Client: The target is a DUF4268 domain-containing protein from Chloroflexota.

Target sequence: MSHQKHPGIYLIVDFDWPRPFDTEVGKKARVLHETVKNQKWIREAVAGSGGLGNGPGSVWTFWLKDYAALDRLLHDKTDDVSNAYVDFFSSLPKVVEKIREEVVFN

Starting nanobody, numbered sequentially along the chain: QVQLQESGGGLVQAGGSLRLSCAASGSTANIRLSTWYRQAPGKQREWVATMVRDGTVAYASSVEGRFTLSRDNAKNTVYLQMNSLKPEDTAVYYCNLSSEDNQYWGQGTQVTVSS

Here is the predicted structure of the unmutated complex.
């Protein structure tokens, strides 16, 4: 039996929250979080804020199994995660998207 | 296992209001998301709004401020209050309830907004 997943893709989204904080934007983030939890085609998503480094102060990283999942997340207007993703990030002042392929160490 | 019955659609003049209902039968304990979609003839299905389990709602920009998604837990029913309706809101509206393992769809209810 195999317990190993195939190498995937990271969609790394650096962003800034609006200043001052907008509770409506916070609701969109909450819905995005819950839609990601309520599906099986995104392996994992983690968010972080603050710390050290250049660029926007927050990040949301999505671990996807392949480029078809990436296309679904970014473009599928009938998918509830995709809709929440687009709705949240389009409401922000600064968003930078990066894609990286997973590196597997043996 | 959940069965959905949508209702409340109809013909209304622009500027009018309708309230759509999505009544669920069966066990809804595992339902985490309640979503409305709509589909106009010849177009792809379009997301309208999603409510998560704690009642937080996000709306598509095209309906924000005009539509309100709500839930009555005692009646096991989700509502979409649609105000200030426009001809471009004309579509079949579909209710979707989903858990991690399952999605449940209604058959849809027609909303027609005349000018």
């Amino acid at each position: 039996m195999s317990h190993q997943k195939h190498p995937g893709i990271y969609l790394i989204v650096d962003f800034d929250w609006p200043r001052p904080f907008d509770t409506e934007v916070g609701k969109k983030a909450r819905v995005l979080h819950e839609t990601v939890k309520n599906q099986k085609w995104i392996r994992e998503a983690v968010a972080g804020s603050g710390g050290l480094g250049n660029g926007p102060g927050s990040v949301w990283t999505f671990w996807l199994k392949d480029y078809a999942a990436l296309d679904r997340l970014l473009h599928d207007k009938t998918d509830d995660v995709s809709n929440a993703y687009v709705d949240f990030f389009s409401s922000l002042p600064k968003v930078v998207e990066k894609i990286r392929e997973e590196v597997v160490f043996n | 296992q959940v069965q959905l019955q949508e209702s409340g659609g109809g013909l209304v003049q622009a500027g009018g209001s309708l309230r759509l209902s999505c009544a669920a039968s069966g066990s809804t304990a595992n339902i985490r998301l309640s979503t409305w979609y709509r589909q106009a003839p010849g177009k792809q299905r379009e997301w309208v709004a999603t409510m998560v389990r704690d009642g937080t709602v996000a709306y598509a920009s095209s309906v924000e401020g005009r539509f309100t998604l709500s839930r009555d837990n005692a009646k096991n029913t989700v509502y979409l209050q649609m105000n200030s309706l426009k001809p471009e809101d004309t579509a079949v509206y579909y209710c979707n309830l989903s858990s991690e393992d399952n999605q449940y769809w209604g058959q849809g209810t027609q909303v027609t907004v005349s000018s």

Consultant: The structures and binding effects discussed here are all computed, not measured, and may be mistaken.

Client: What does E100P do in the nanobody's CDR3?

Consultant: E100 rests against target K40 and hydrogen bonds through its backbone to target N38. The mutation is predicted to be strongly deleterious, and no reliable binding pose emerges. Proline removes the carboxylate near the lysine and restricts the backbone, and either could matter in this loop sequence.

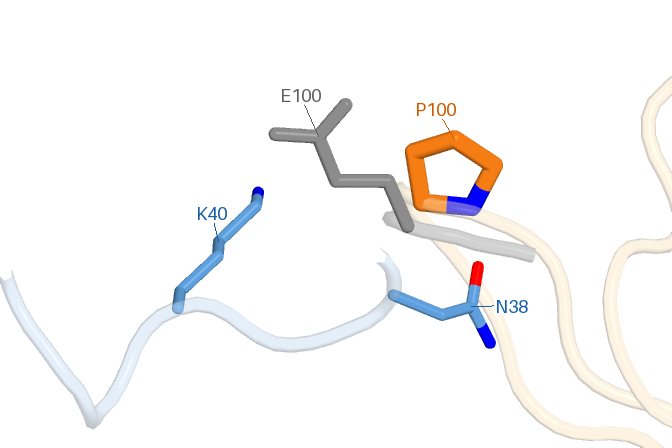
E100P overlaid on the parent's pose near target N38 and K40, with the old side chain gray, the new one orange and target residues blue. Throughout, dashed lines are the polar contacts of just the one model drawn; the text goes by what most predictions agree on, which may be fewer bonds.

Client: What about L33E in CDR1 with D54W and T56E in CDR2?

Consultant: L33 lies against target E34, T35 and N38. D54 forms a salt bridge with target R30, and T56 touches target K27 and R30. The modelled interface deteriorates sharply, leaving no dependable pose. Glutamate at 33 may be repelled by target E34, and tryptophan cannot keep the salt bridge, but their effects cannot be separated.

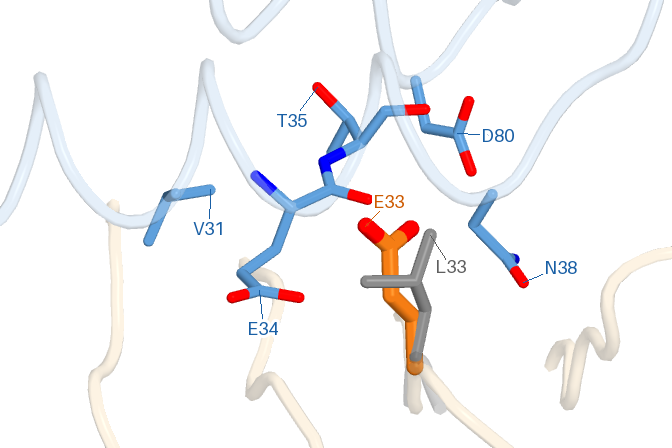
L33E overlaid on the parent's pose, with target V31, E34, T35, N38 and D80.

Client: Suppose we combine R32K in CDR1 with S99D and E100P in CDR3?

Consultant: R32 leans on target N38, S99 only grazes it, and E100 contacts target N38 and K40. This combination is predicted to be beneficial and becomes the parent. K32 and P100 both pack against N38, while D99 still only grazes it. The contacts do not explain the gain. Since E100P fared badly alone, its effect apparently depends on one or both accompanying mutations.

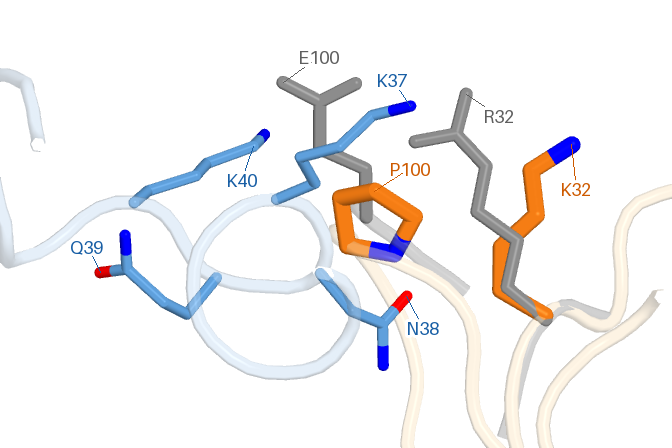
E100P and R32K beside target K37, N38, Q39 and K40.

Client: How does L33I compare with that parent?

Consultant: L33 sits against target E34, T35 and N38, and its replacement is predicted to be highly deleterious. I33 keeps T35 and N38 but loses E34. Binder Y37 gains a hydrogen bond to target N83, but binder E64 loses its salt bridge to target K28, and P100 leaves target N38. Isoleucine branches closer to the backbone than leucine, so shape probably matters here as well as hydrophobicity.

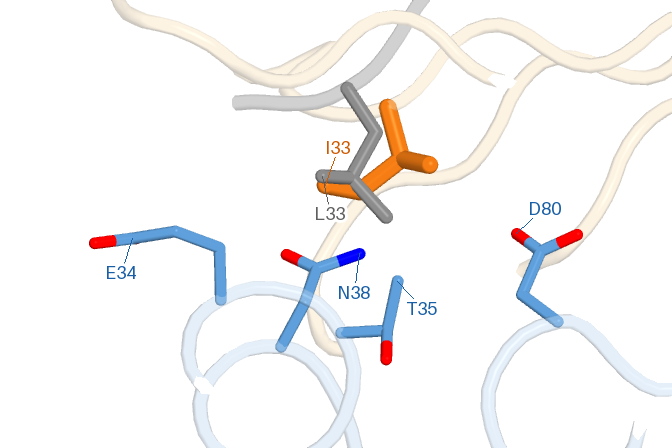
L33I among target E34, T35, N38 and D80.

Client: And S98D, D99N and D101E together in CDR3?

Consultant: In the parent, S98 hydrogen bonds to target N38, D99 brushes it, and D101 forms a salt bridge with target K40. The modelled interface deteriorates greatly. The nanobody adopts another pose, in which none of the new residues holds a steady target contact. Losing the links to N38 and K40 may be responsible, though no single mutation can be blamed. The parent stays.

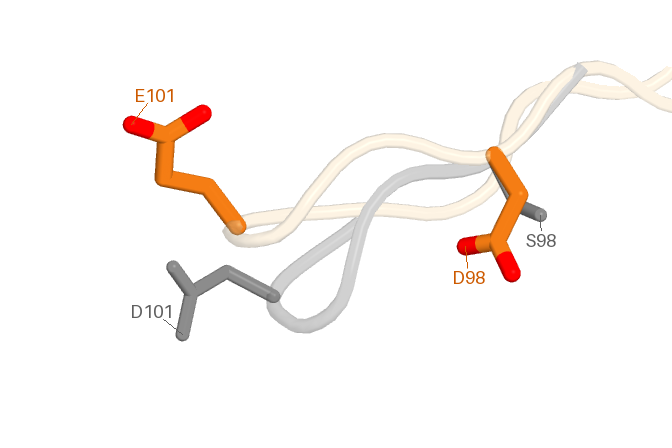
S98D and D101E, with the parent overlaid on the new pose and no target residue close enough to draw.

Client: What happens with V57Y and Y59E in CDR2, plus D99V?

Consultant: V57 lightly touches target K27 and V31, Y59 makes a backbone hydrogen bond to target K28, and D99 skims target N38. The prediction is strongly deleterious, with no trustworthy pose. These side chains contribute little direct contact, so the cause is unclear; the mutations might disturb the shape of the loops.

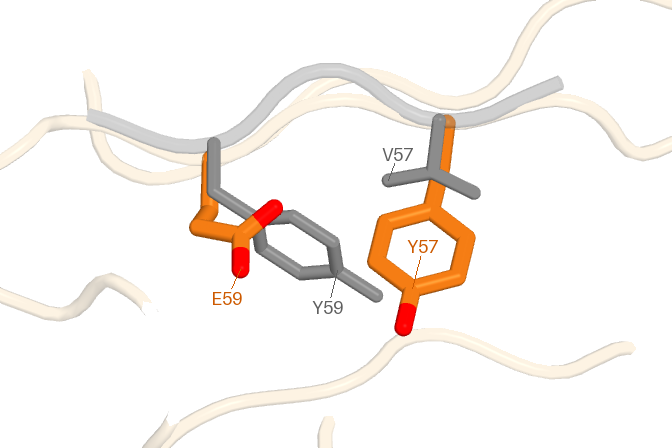
Y59E and V57Y overlaid on the parent's pose, with no target residue close enough to draw.

Client: What does N30G do in CDR1?

Consultant: Binder N30 has no stable contact with the target. With this mutation the modelled interface improves, and the variant becomes the parent, keeping K32, D99 and P100. G30 makes no steady contact either, but nearby L33 now also reaches target D80. Glycine allows backbone angles that other residues disfavor, which may let CDR1 seat L33 more fully.

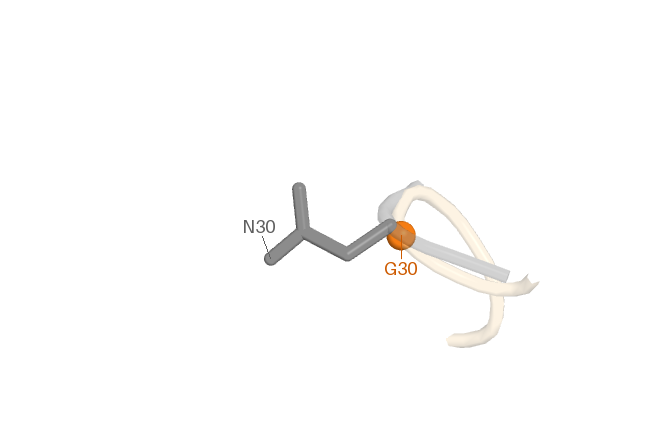
N30G, with no target residue close enough to draw.

Client: How does P100F fare on that background?

Consultant: P100 rests on target N38. Phenylalanine there is predicted to be severely deleterious, and the complex has no convincing pose. The aromatic ring may be too large for this spot, or the loop may now rely on proline's rigidity.

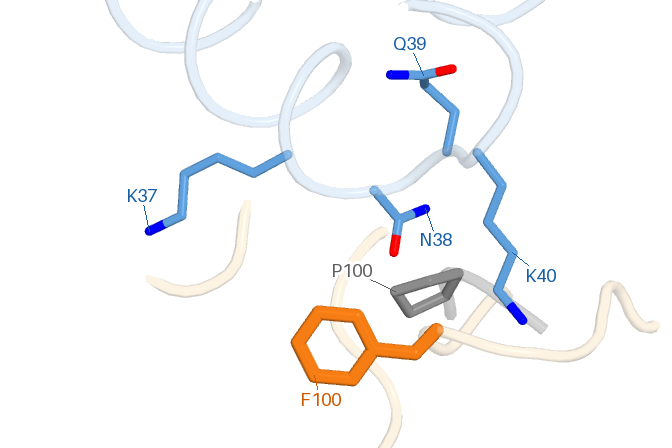
P100F overlaid on the parent's pose near target K37, N38, Q39 and K40.

Client: What about T56V in CDR2?

Consultant: T56 packs against target K27 and R30. The modelled interface deteriorates badly, and no pose is reliable. Valine is nearly the same shape as threonine but has a methyl in place of the hydroxyl. That hydroxyl may suit the charged surroundings or support the CDR2 turn, although T56 shows no hydrogen bond to the target.

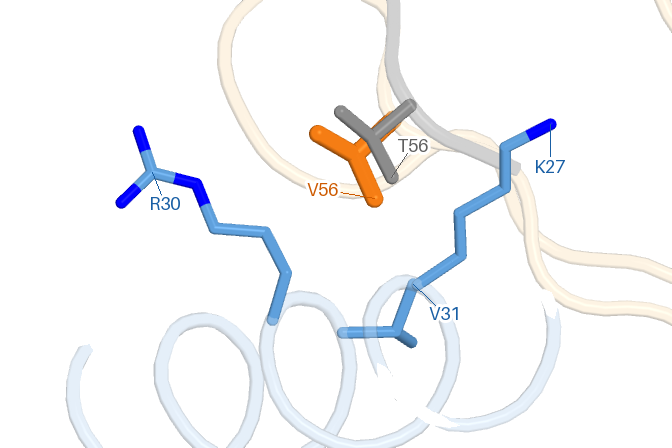
T56V overlaid on the parent's pose beside target K27, R30 and V31.

Client: And S98G in CDR3?

Consultant: S98 hydrogen bonds to target N38. The predicted effect is strongly deleterious. G98 hardly touches N38, and binder L33 loses its contact with target D80. The serine hydroxyl probably anchors the loop to the asparagine, and glycine's added flexibility may compound its loss.

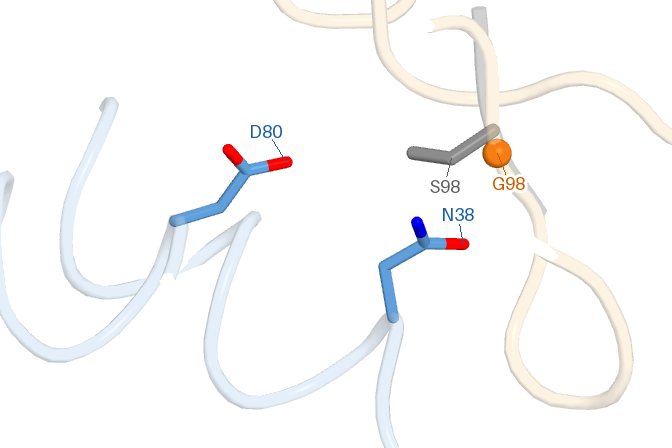
S98G near target N38 and D80.

Client: What if D54S and T56F are combined with S98D?

Consultant: D54 pairs with target R30, T56 contacts target K27 and R30, and S98 bonds to target N38. Together these mutations are predicted to be very deleterious, yielding no credible pose. Serine gives up the charge that complements R30, phenylalanine adds bulk, and aspartate replaces the hydroxyl at 98. Any of these could contribute.

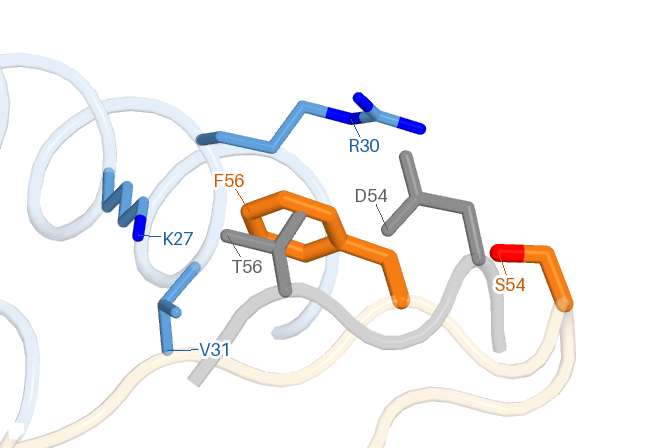
T56F and D54S with target K27, R30 and V31.

Client: How about A58Y in CDR2?

Consultant: A58 lies against target K28 and V31. The modelled interface deteriorates substantially. The pose shifts, with Y58 touching target K27, R30 and V31. Binder Y37 now packs against target N83, W47 meets target K28, and Y59 makes a backbone hydrogen bond to target K27. However, K32 loses target N38, and both L33 and Y37 lose target D80. The large ring probably forces the nanobody out of position, at a cost the new contacts do not repay.

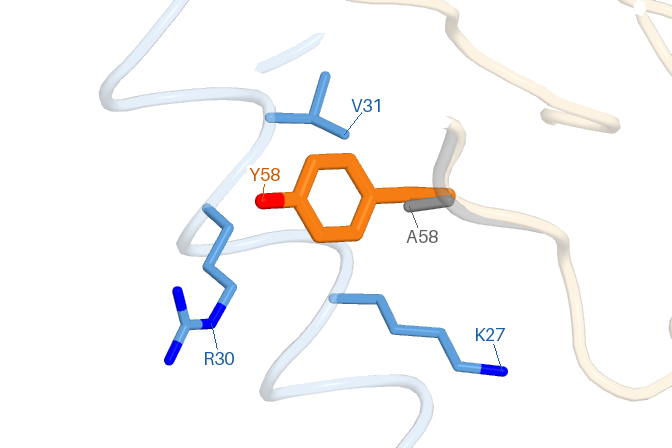
A58Y with target K27, R30 and V31, the parent overlaid on the new pose.

Client: What do the binder mutations L33G, T35I and D99E do together?

Consultant: L33 contacts target E34, T35, N38 and D80. The binder's own T35 just brushes target D80, as D99 does target N38. This variant is predicted to be heavily deleterious and has no dependable pose. Removing the leucine side chain plausibly leaves a gap in the interface, though the other mutations may share the blame.

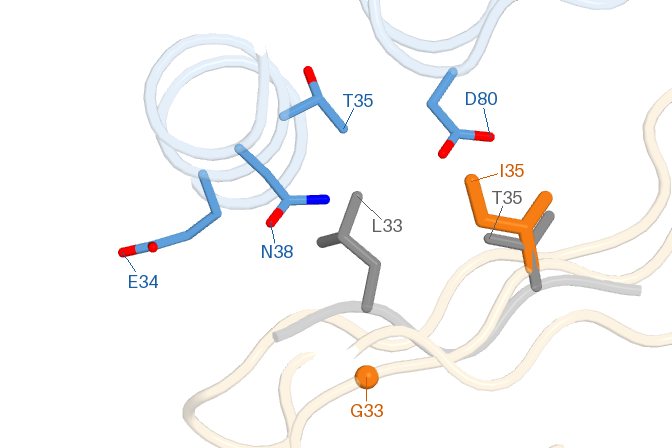
Binder L33G and T35I overlaid on the parent's pose, with target E34, T35, N38 and D80.

Client: And L33I with P100R and D101A?

Consultant: L33 spans target E34, T35, N38 and D80, P100 meets target N38, and D101 pairs with target K40. There is a large deterioration in the modelled interface, and the pose is uncertain. L33I was already unfavorable alone on an earlier parent. Here CDR3 also loses an acid and gains a positive charge near K40, which may add repulsion.

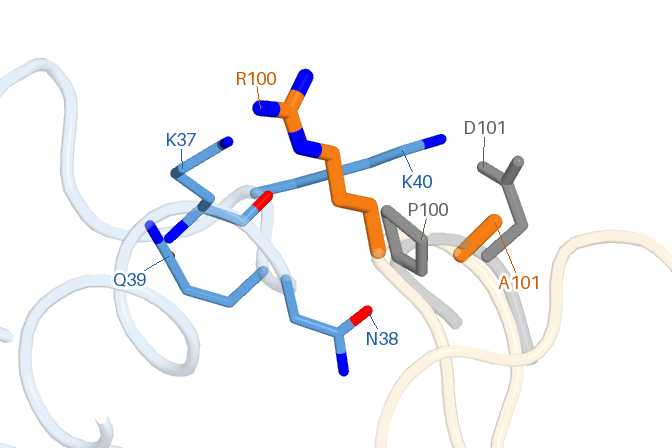
P100R and D101A overlaid on the parent's pose near target K37, N38, Q39 and K40.

Client: What is the effect of D54E, T56Q and D101G?

Consultant: D54 and D101 form salt bridges with target R30 and K40 respectively, while T56 rests on target K27 and R30. The set is predicted to be strongly deleterious, with no reliable pose. Glycine cannot pair with K40, and the longer CDR2 side chains may fit poorly despite retaining charge or polarity. This does not tell us whether D54E alone is tolerated.

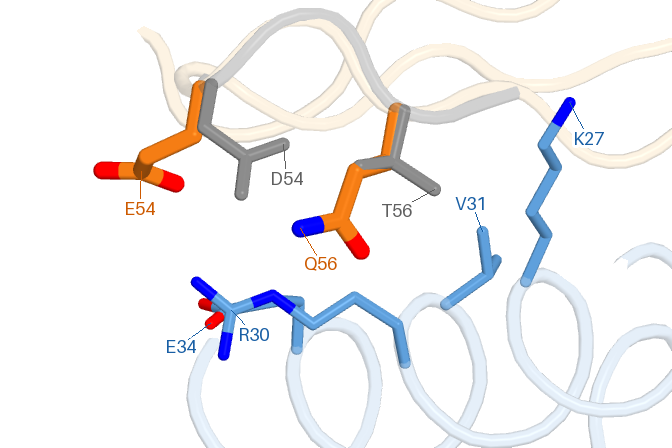
T56Q and D54E overlaid on the parent's pose, with target K27, R30, V31 and E34.

Client: How do A58I, S98E and P100Q behave together?

Consultant: A58 touches target K28 and V31, S98 hydrogen bonds to target N38, and P100 leans on that same asparagine. The modelled interface deteriorates severely. In a different pose, I58 contacts target R30, V31 and E34, Q100 hydrogen bonds to target N83, and E98 sits near the like charge of target D87. Extra bulk at 58 and the loss of the N38 contacts may both favor this poorer arrangement.

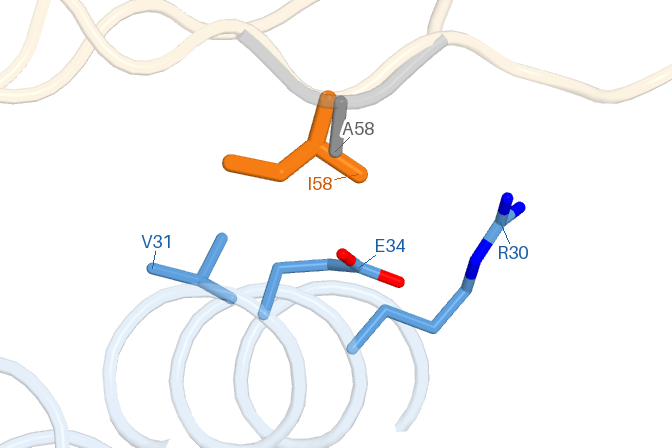
A58I with target R30, V31 and E34, the parent overlaid on the new pose.

Client: What about T50D in CDR2?

Consultant: T50 packs against target V31. Aspartate is predicted to be highly deleterious, and no convincing pose results. A carboxylate pressed against valine would likely shed its water without gaining a charged partner.

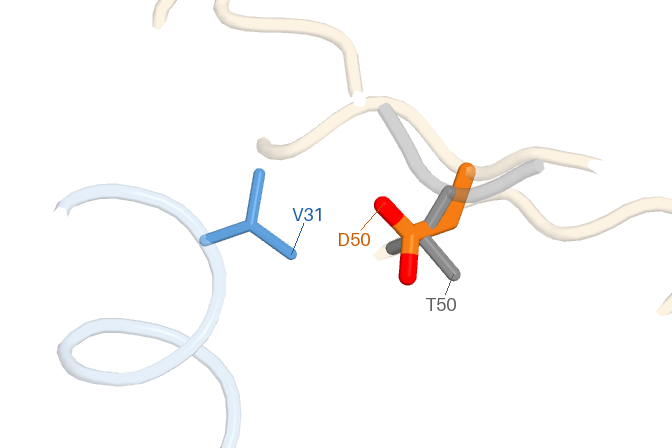
T50D overlaid on the parent's pose beside target V31.

Client: Which design comes out best overall?

Consultant: The one carrying N30G, R32K, S99D and E100P. Its modelled interface is confidently placed and improves greatly on the start.

Final sequence: QVQLQESGGGLVQAGGSLRLSCAASGSTAGIKLSTWYRQAPGKQREWVATMVRDGTVAYASSVEGRFTLSRDNAKNTVYLQMNSLKPEDTAVYYCNLSDPDNQYWGQGTQVTVSS

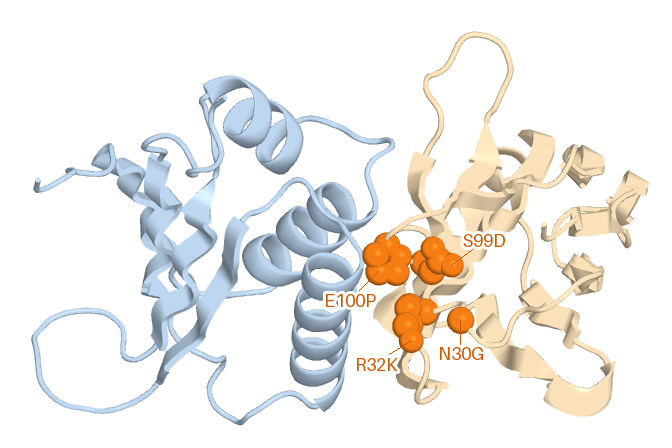
The final complex, with the target pale blue, the nanobody pale orange and side chains that differ from the start as orange spheres.

Client: So what does this target want from a binder?

Consultant: The predictions favor a close fit along the target helix running from K27 to N38. That means leucine at binder 33 against target E34, T35 and N38, with uncharged T50, V52 and small A58 around target V31, and threonine at 56 beside target K27 and R30. Target N38 takes a hydrogen bond from binder S98 and packing from K32 and P100. Proline at 100 is favored only in company with K32 and D99, while glycine at binder 30 seems to help indirectly.

Acidic binder residues D54, E64 and D101 pair with target R30, K28 and K40 respectively, though none is tested alone. In the unmutated framework, binder Y37 hydrogen bonds to target D80 and the backbone of T78, R45 rests on T78, and W47 covers target N83 and D87.

The predictions argue against bulky aromatics at binder 58 or 100, an acid at 50, and removing the hydroxyl at 56 or 98. Even a swap as mild as leucine to isoleucine at 33 is disfavored, as is every variant that shifts the nanobody from its pose.